# Antibody substitutions at a charged strand surface of a DUF2188 protein

The site on this DUF2188 domain-containing protein from Catellatospora poses a problem of charge and hydration. Its strands and loops display an acidic stretch, several arginines and scattered hydrophobic side chains, so a binder must compensate for the water it strips from polar groups.

Target sequence: MQRTVYRVMPAGQKWELREGERVVASHDRKEDLVNQARQTARDSKPSQLVIHDGEGRVEDESTYQDDPFPPAG

Starting antibody Fv: VH: QVQLQESGPGLVKPSETLSLTCTVSGGSISRNSRTWIRQPPGKGLEWIGYITKRGNPHYNPSLKSRVTISVDTSKSQFSLKLSSVTAADTAVYYCATDSGSTVTGGLVMKVWGHGTTVTVSS VL: DIQMTQSPSSVSASVGDRVTITCRASQGVGNVLAWYQQKPGKAPKLLIYAASKLASGVPSRFSGSGSGTDFTLTISSLQPEDFATYYCQQGFIDPYTFGQGTKVEIK

Nothing here was measured: all structures and outcomes are computational predictions. Numbering is sequential along each chain, and antibody residues are marked heavy or light. Each variant is built on and compared with the reference, the best design up to that point.

Initially, heavy CDR-H2 meets target Asp53, Glu59, Asp60 and Glu61, while light CDR-L3 reaches target Arg3, Val5, Arg7, Gln48 and Glu61.

## Heavy Ser33Trp

Heavy Ser33Trp underperforms in silico. The serine, in CDR-H1, only grazes target Val58, and the variant has no reliably predicted binding geometry. Sparse contact need not mean free space, and the indole may be too large here.

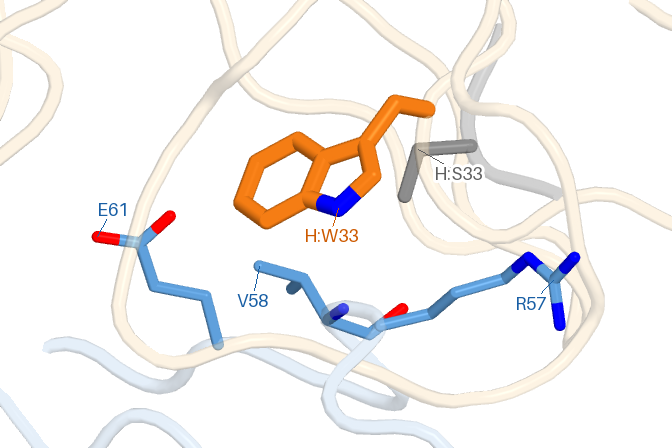
Heavy Ser33Trp is overlaid on the reference pose near target Arg57, Val58 and Glu61, with the old side chain gray, the new one orange and target residues blue. Dashes in these pictures mark polar contacts in a single prediction; only those that persist from model to model count as bonds in the text.

## Heavy Arg54Leu + light Asp94Tyr

Computed binding goes down with heavy Arg54Leu + light Asp94Tyr. In the reference, heavy Arg54 forms a salt bridge with target Glu59, as light Asp94 does with target Arg3. Neutral replacements cannot keep these pairings, but the new pose is uncertain and neither substitution can be singled out.

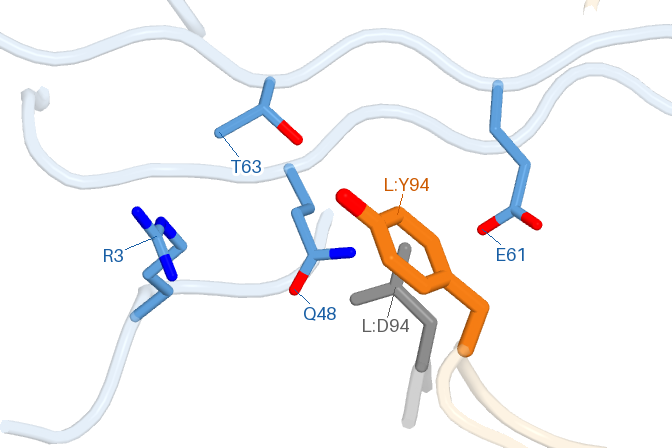
Light Asp94Tyr is shown with target Arg3, Gln48, Glu61 and Thr63.

## Heavy Tyr50Trp + heavy His58Lys

The variant heavy Tyr50Trp + heavy His58Lys ranks worse. Both original CDR-H2 residues hydrogen-bond to target Glu61, the histidine to its backbone. No dependable pose emerges, although the result suggests that adding positive charge near an acid does not replace well-placed hydrogen bonds.

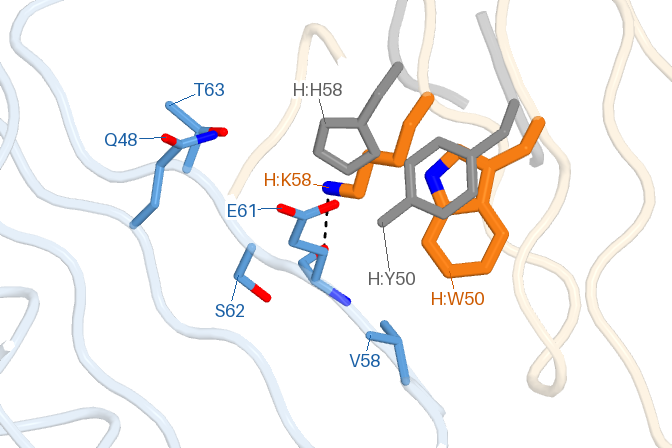
Heavy Tyr50Trp + heavy His58Lys appears beside target Val58, Glu61 and Ser62.

## Heavy Arg54Tyr

Heavy Arg54Tyr is computed to be unfavorable. The arginine lies against target Glu59 and Asp60 and pairs with the former, whereas the tyrosine cannot be placed reliably. Loss of charge complementarity would fit both this variant and the earlier one with leucine here.

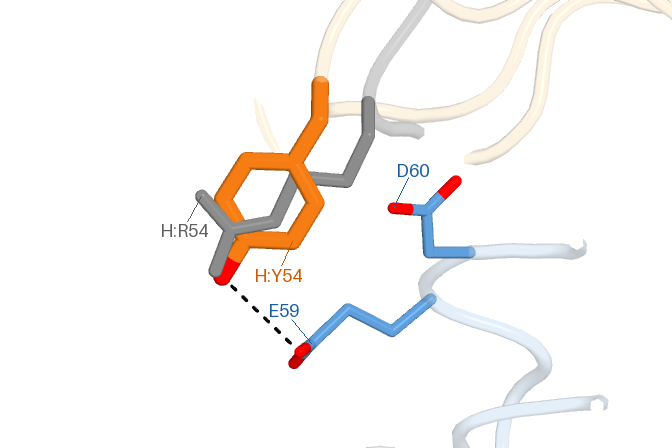
Heavy Arg54Tyr is drawn with target Glu59 and Asp60.

## Heavy Ser33Asp + heavy Gly105Tyr

Together, heavy Ser33Asp + heavy Gly105Tyr underperform in silico. The serine lightly contacts target Val58, and the CDR-H3 glycine skims target Arg7, Met9, His52 and Gly56. With the new geometry unresolved, possible causes are an extra carboxylate near the acidic stretch or a ring crowding the space beside the glycine.

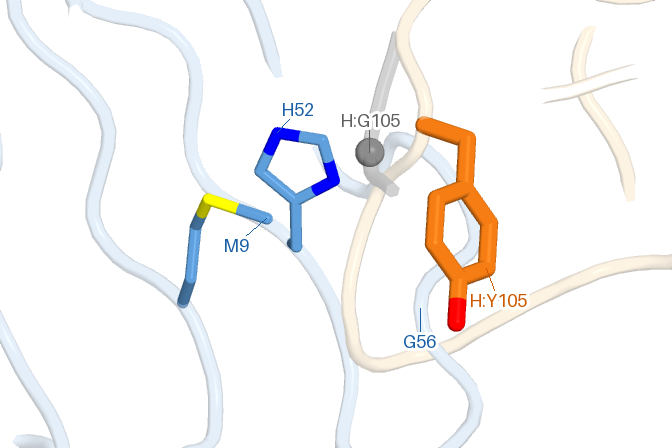
Heavy Gly105Tyr is superimposed on the reference pose near target Met9, His52 and Gly56.

## Heavy Thr52Ile + light Tyr96Trp

With heavy Thr52Ile + light Tyr96Trp, computed binding goes down sharply. The threonine hydrogen-bonds to target Asp60 and the tyrosine to target Glu61. Both substitutions remove a hydroxyl and add bulk, which may deprive these acids of partners, though no trustworthy pose confirms it.

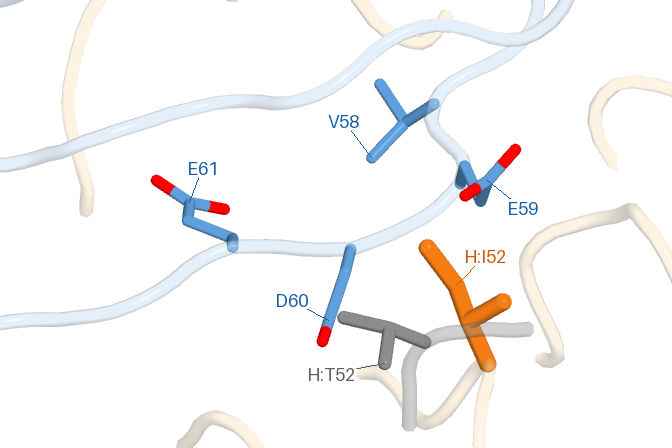
Heavy Thr52Ile is overlaid on the reference pose beside target Val58 through Glu61.

## Heavy Asp98Leu + light Pro95Leu

Heavy Asp98Leu + light Pro95Leu ranks far worse. The original residues make only marginal contact, with target Arg57 and Arg3 respectively, and the variant's placement is uncertain. Contacts do not explain so large a loss; altered shapes of CDR-H3 or CDR-L3 might.

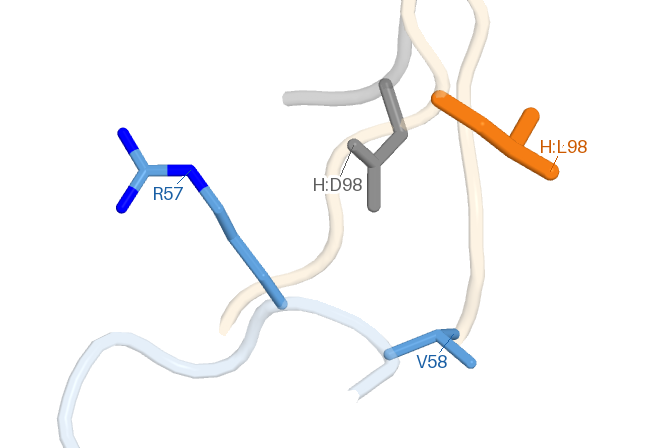
Heavy Asp98Leu is laid over the reference pose with target Arg57 and Val58.

## Heavy Asn32Tyr + heavy Val103Gly

Heavy Asn32Tyr + heavy Val103Gly outperforms the starting design in silico and becomes the reference. The tyrosine rests against target Arg57, which the asparagine hardly reached. The glycine forms a main-chain hydrogen bond with the backbone of target Glu55, where valine had no persistent contact.

Nearby, heavy Ser33 now bonds to the backbone of target Val58, heavy Tyr50 packs against that valine, and heavy Lys53 pairs backbone to backbone with target Glu59. An aromatic face for the arginine and a more flexible CDR-H3 may both help, but their contributions are not separated.

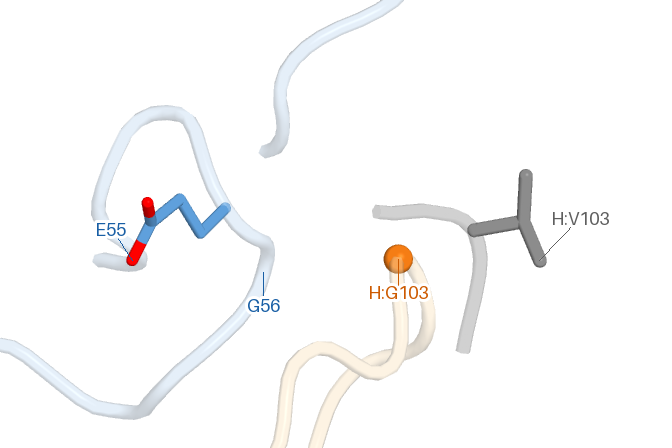
Heavy Val103Gly is shown with target Glu55 and Gly56.

## Heavy Asp98Thr + heavy Gly105Arg

The combination heavy Asp98Thr + heavy Gly105Arg is computed to be strongly unfavorable. In the current reference, heavy Asp98 lies against target Arg57 and bonds to it through its own backbone, while heavy Gly105 still skims target Arg7, Met9, His52 and Gly56. The variant yields no credible pose. Loss of the acid or crowding at the glycine could be responsible, consistent with earlier variants at both positions.

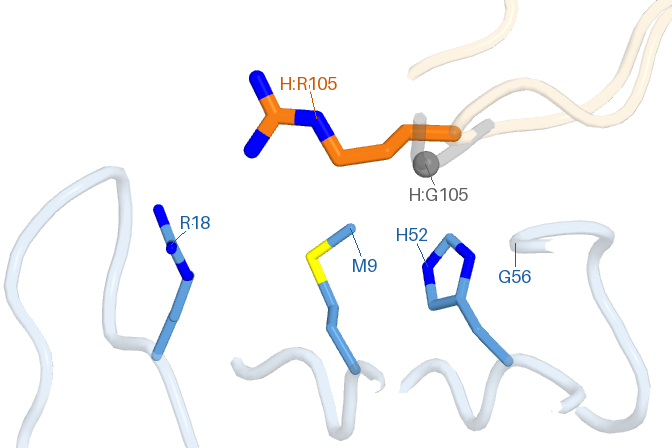
Heavy Gly105Arg appears with target Met9, Arg18, His52 and Gly56.

## Light Gly30Glu

Computed binding goes up substantially with light Gly30Glu, which is carried forward. The CDR-L1 glycine had no persistent contact, and the glutamate only brushes target Gly20, while light Gln27 gains a hydrogen bond to target Gln2. These modest changes do not account for the size of the gain. Attraction to the target's arginines is one possibility.

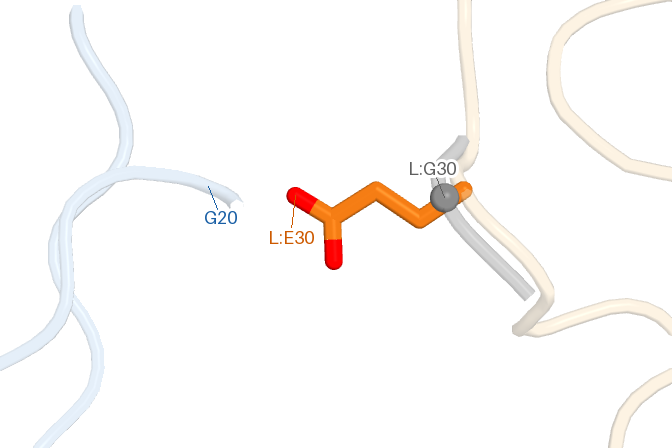
Light Gly30Glu is drawn beside target Gly20.

## Heavy Thr52Ser + heavy Gly103Tyr

Heavy Thr52Ser + heavy Gly103Tyr ranks worse. Serine preserves the hydrogen bond and packing with target Asp60. The tyrosine lies against target Met9, Pro10 and Gly56, whereas the glycine in this reference only grazes target Glu55 and Gly56.

Other contacts shift: heavy His58 trades its bond to the backbone of target Glu61 for one to target Asp60, and hydrogen bonds from light Gln27 to target Gln2 and from the light Asp94 backbone to target Arg3 disappear. The added packing may come at the expense of fit elsewhere.

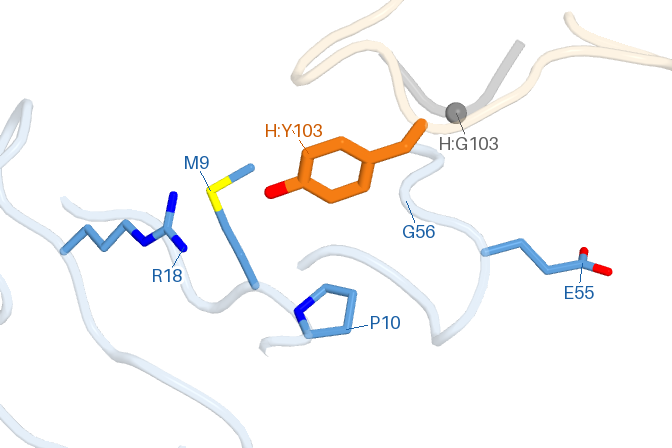
Heavy Gly103Tyr is shown among target Met9, Pro10, Arg18, Glu55 and Gly56.

## Heavy Lys53Asn

In silico, heavy Lys53Asn underperforms the reference. Asparagine retains the backbone pairing and packing with target Glu59 but loses the salt bridge to target Asp53. Because the other contacts persist, that charge pair is the likely source of the difference.

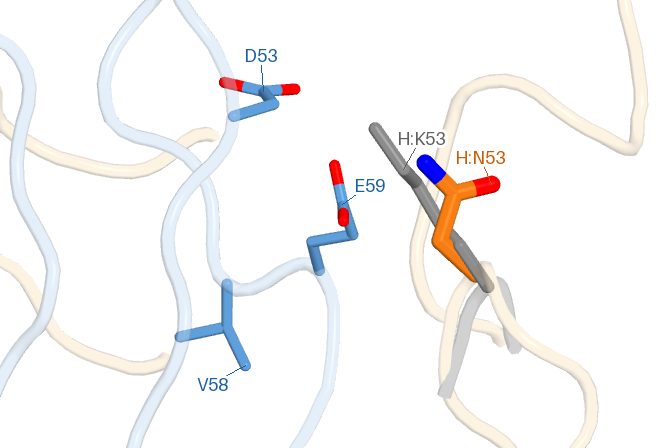
Heavy Lys53Asn appears with target Asp53, Val58 and Glu59.

## Light Phe92Tyr + light Asp94Ala

Light Phe92Tyr + light Asp94Ala is computed to be favorable, and both substitutions enter the reference. Like phenylalanine, the tyrosine covers target Val5 and Arg7 and bonds to the arginine through its backbone. Alanine gives up the salt bridge to target Arg3 but removes a negative charge beside target Glu61, and its backbone bonds to target Gln48 and Glu61.

Relief of repulsion is a plausible explanation, although neither substitution is tested alone. The earlier tyrosine at light position 94 also removed the charge, but it was bulkier and came with the loss of heavy Arg54. Elsewhere, light Glu30 now contacts the like-charged target Glu21, and light Gln27 loses its bond to target Gln2.

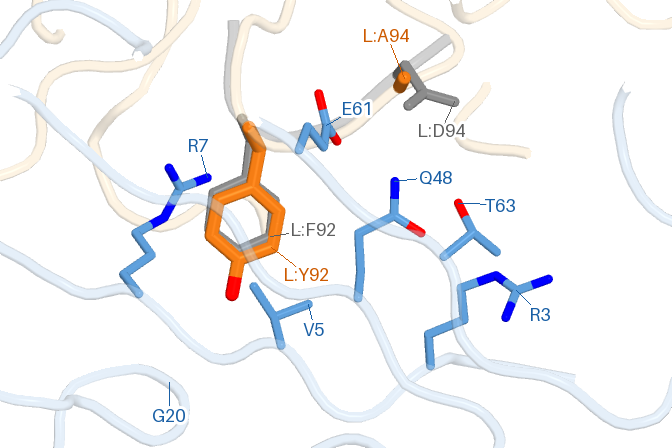
Light Phe92Tyr + light Asp94Ala is drawn with target Arg3, Val5, Arg7, Gln48 and Glu61.

## Heavy Ser33Val

Heavy Ser33Val leaves computed binding essentially unchanged, so serine stays. Valine loses the hydrogen bond to the backbone of target Val58. Heavy Tyr32 packing against target Arg57 and a heavy Gly105 backbone bond to target His52 also go, while the heavy Ser101 backbone gains a bond to target Arg57. The position appears to tolerate a small neutral residue without a hydroxyl.

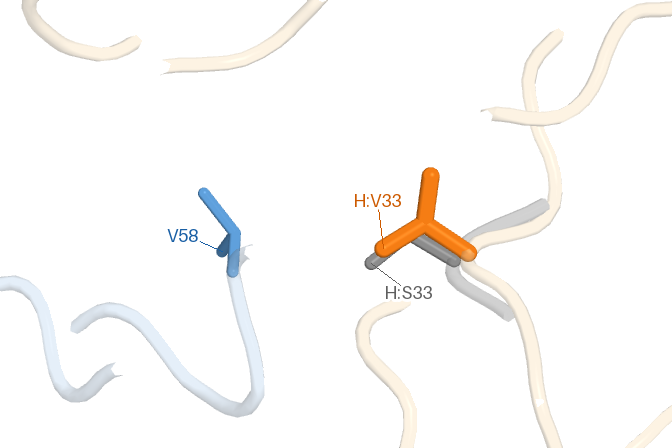
Heavy Ser33Val is shown beside target Val58.

## Heavy Pro57Tyr + light Ile93Asn

The variant heavy Pro57Tyr + light Ile93Asn ranks worse. Neither residue at heavy position 57 contacts the target consistently. The asparagine gains a hydrogen bond to target Gln48 but lacks the isoleucine's packing against target Val5. Heavy Tyr50 also loses its packing with target Val58, and heavy Asn56 switches its bond from the target Glu61 backbone to target Asp60. Reduced hydrophobic contact or a reshaped CDR-H2 could explain the decline.

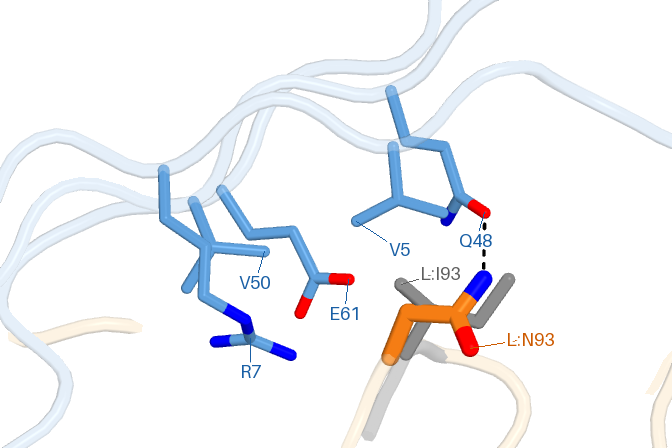
Light Ile93Asn appears with target Val5, Arg7, Gln48, Val50 and Glu61.

## Heavy Thr52Ile

On its own, heavy Thr52Ile sends computed binding far down. Isoleucine settles against target Val58 and Glu59, abandoning the threonine's hydrogen bond and packing with target Asp60. The heavy Ser33 bond and heavy Tyr50 packing at target Val58 vanish, as does the salt bridge from heavy Lys53 to target Asp53. Since serine kept the contacts with target Asp60, a small hydroxyl-bearing residue probably helps seat this loop.

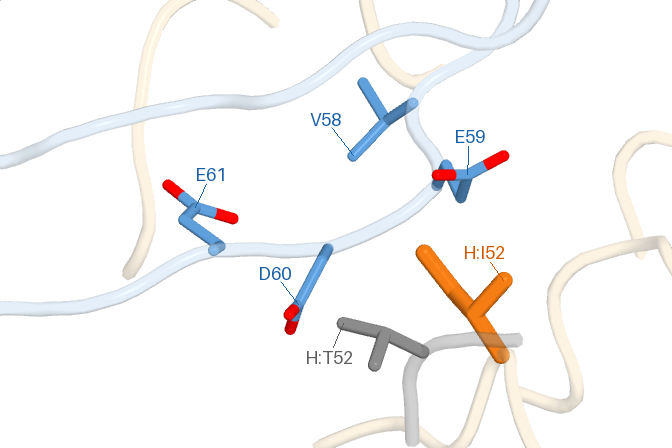
Heavy Thr52Ile is drawn with target Val58, Glu59, Asp60 and Glu61.

## The resulting design

The best design carries heavy Asn32Tyr + heavy Val103Gly + light Gly30Glu + light Phe92Tyr + light Asp94Ala. It ranks far better than the start, and its interface is predicted with confidence. In this structure light Glu30 forms a salt bridge with target Arg18, a possible clue to its earlier benefit.

Final sequence: VH: QVQLQESGPGLVKPSETLSLTCTVSGGSISRYSRTWIRQPPGKGLEWIGYITKRGNPHYNPSLKSRVTISVDTSKSQFSLKLSSVTAADTAVYYCATDSGSTGTGGLVMKVWGHGTTVTVSS VL: DIQMTQSPSSVSASVGDRVTITCRASQGVENVLAWYQQKPGKAPKLLIYAASKLASGVPSRFSGSGSGTDFTLTISSLQPEDFATYYCQQGYIAPYTFGQGTKVEIK

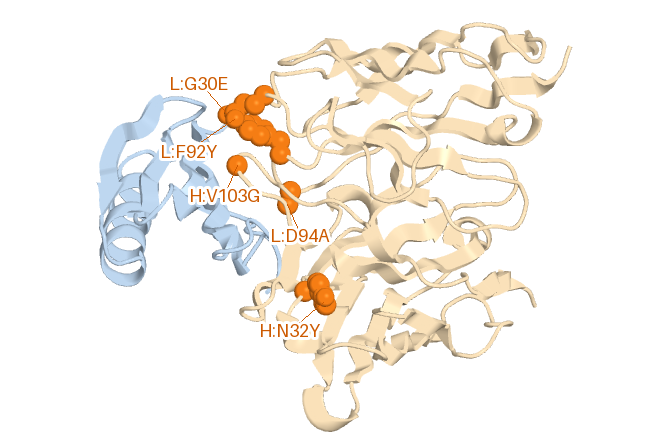
The whole complex shows the target in pale blue and the antibody in pale orange, with side chains that differ from the start as orange spheres.

## What the predictions favor

Along the target's acidic strand, the predictions favor hydrogen-bond donors and well-placed positive charge: a small hydroxyl at heavy 52 for target Asp60, lysine at heavy 53 for target Asp53, and arginine at heavy 54 beside target Glu59. Heavy Tyr50, heavy His58 and light Tyr96 supply the polar partners for target Glu61.

On the neighboring surface, they favor an acid at light 30 near target Arg18. Paired substitutions also point, less firmly, to an aromatic at light 92 and a hydrophobe at light 93 over target Val5, a small neutral residue at light 94, tyrosine at heavy 32, and glycine at heavy 103 and 105.

The predictions disfavor isoleucine at heavy 52, a large ring at heavy 33 and removal of the CDR-H2 positive charges. Heavy Asp98, heavy Pro57 and light Pro95 also warrant caution: their direct contacts are limited or absent, yet every variant that replaces one, always alongside another substitution, ranks worse.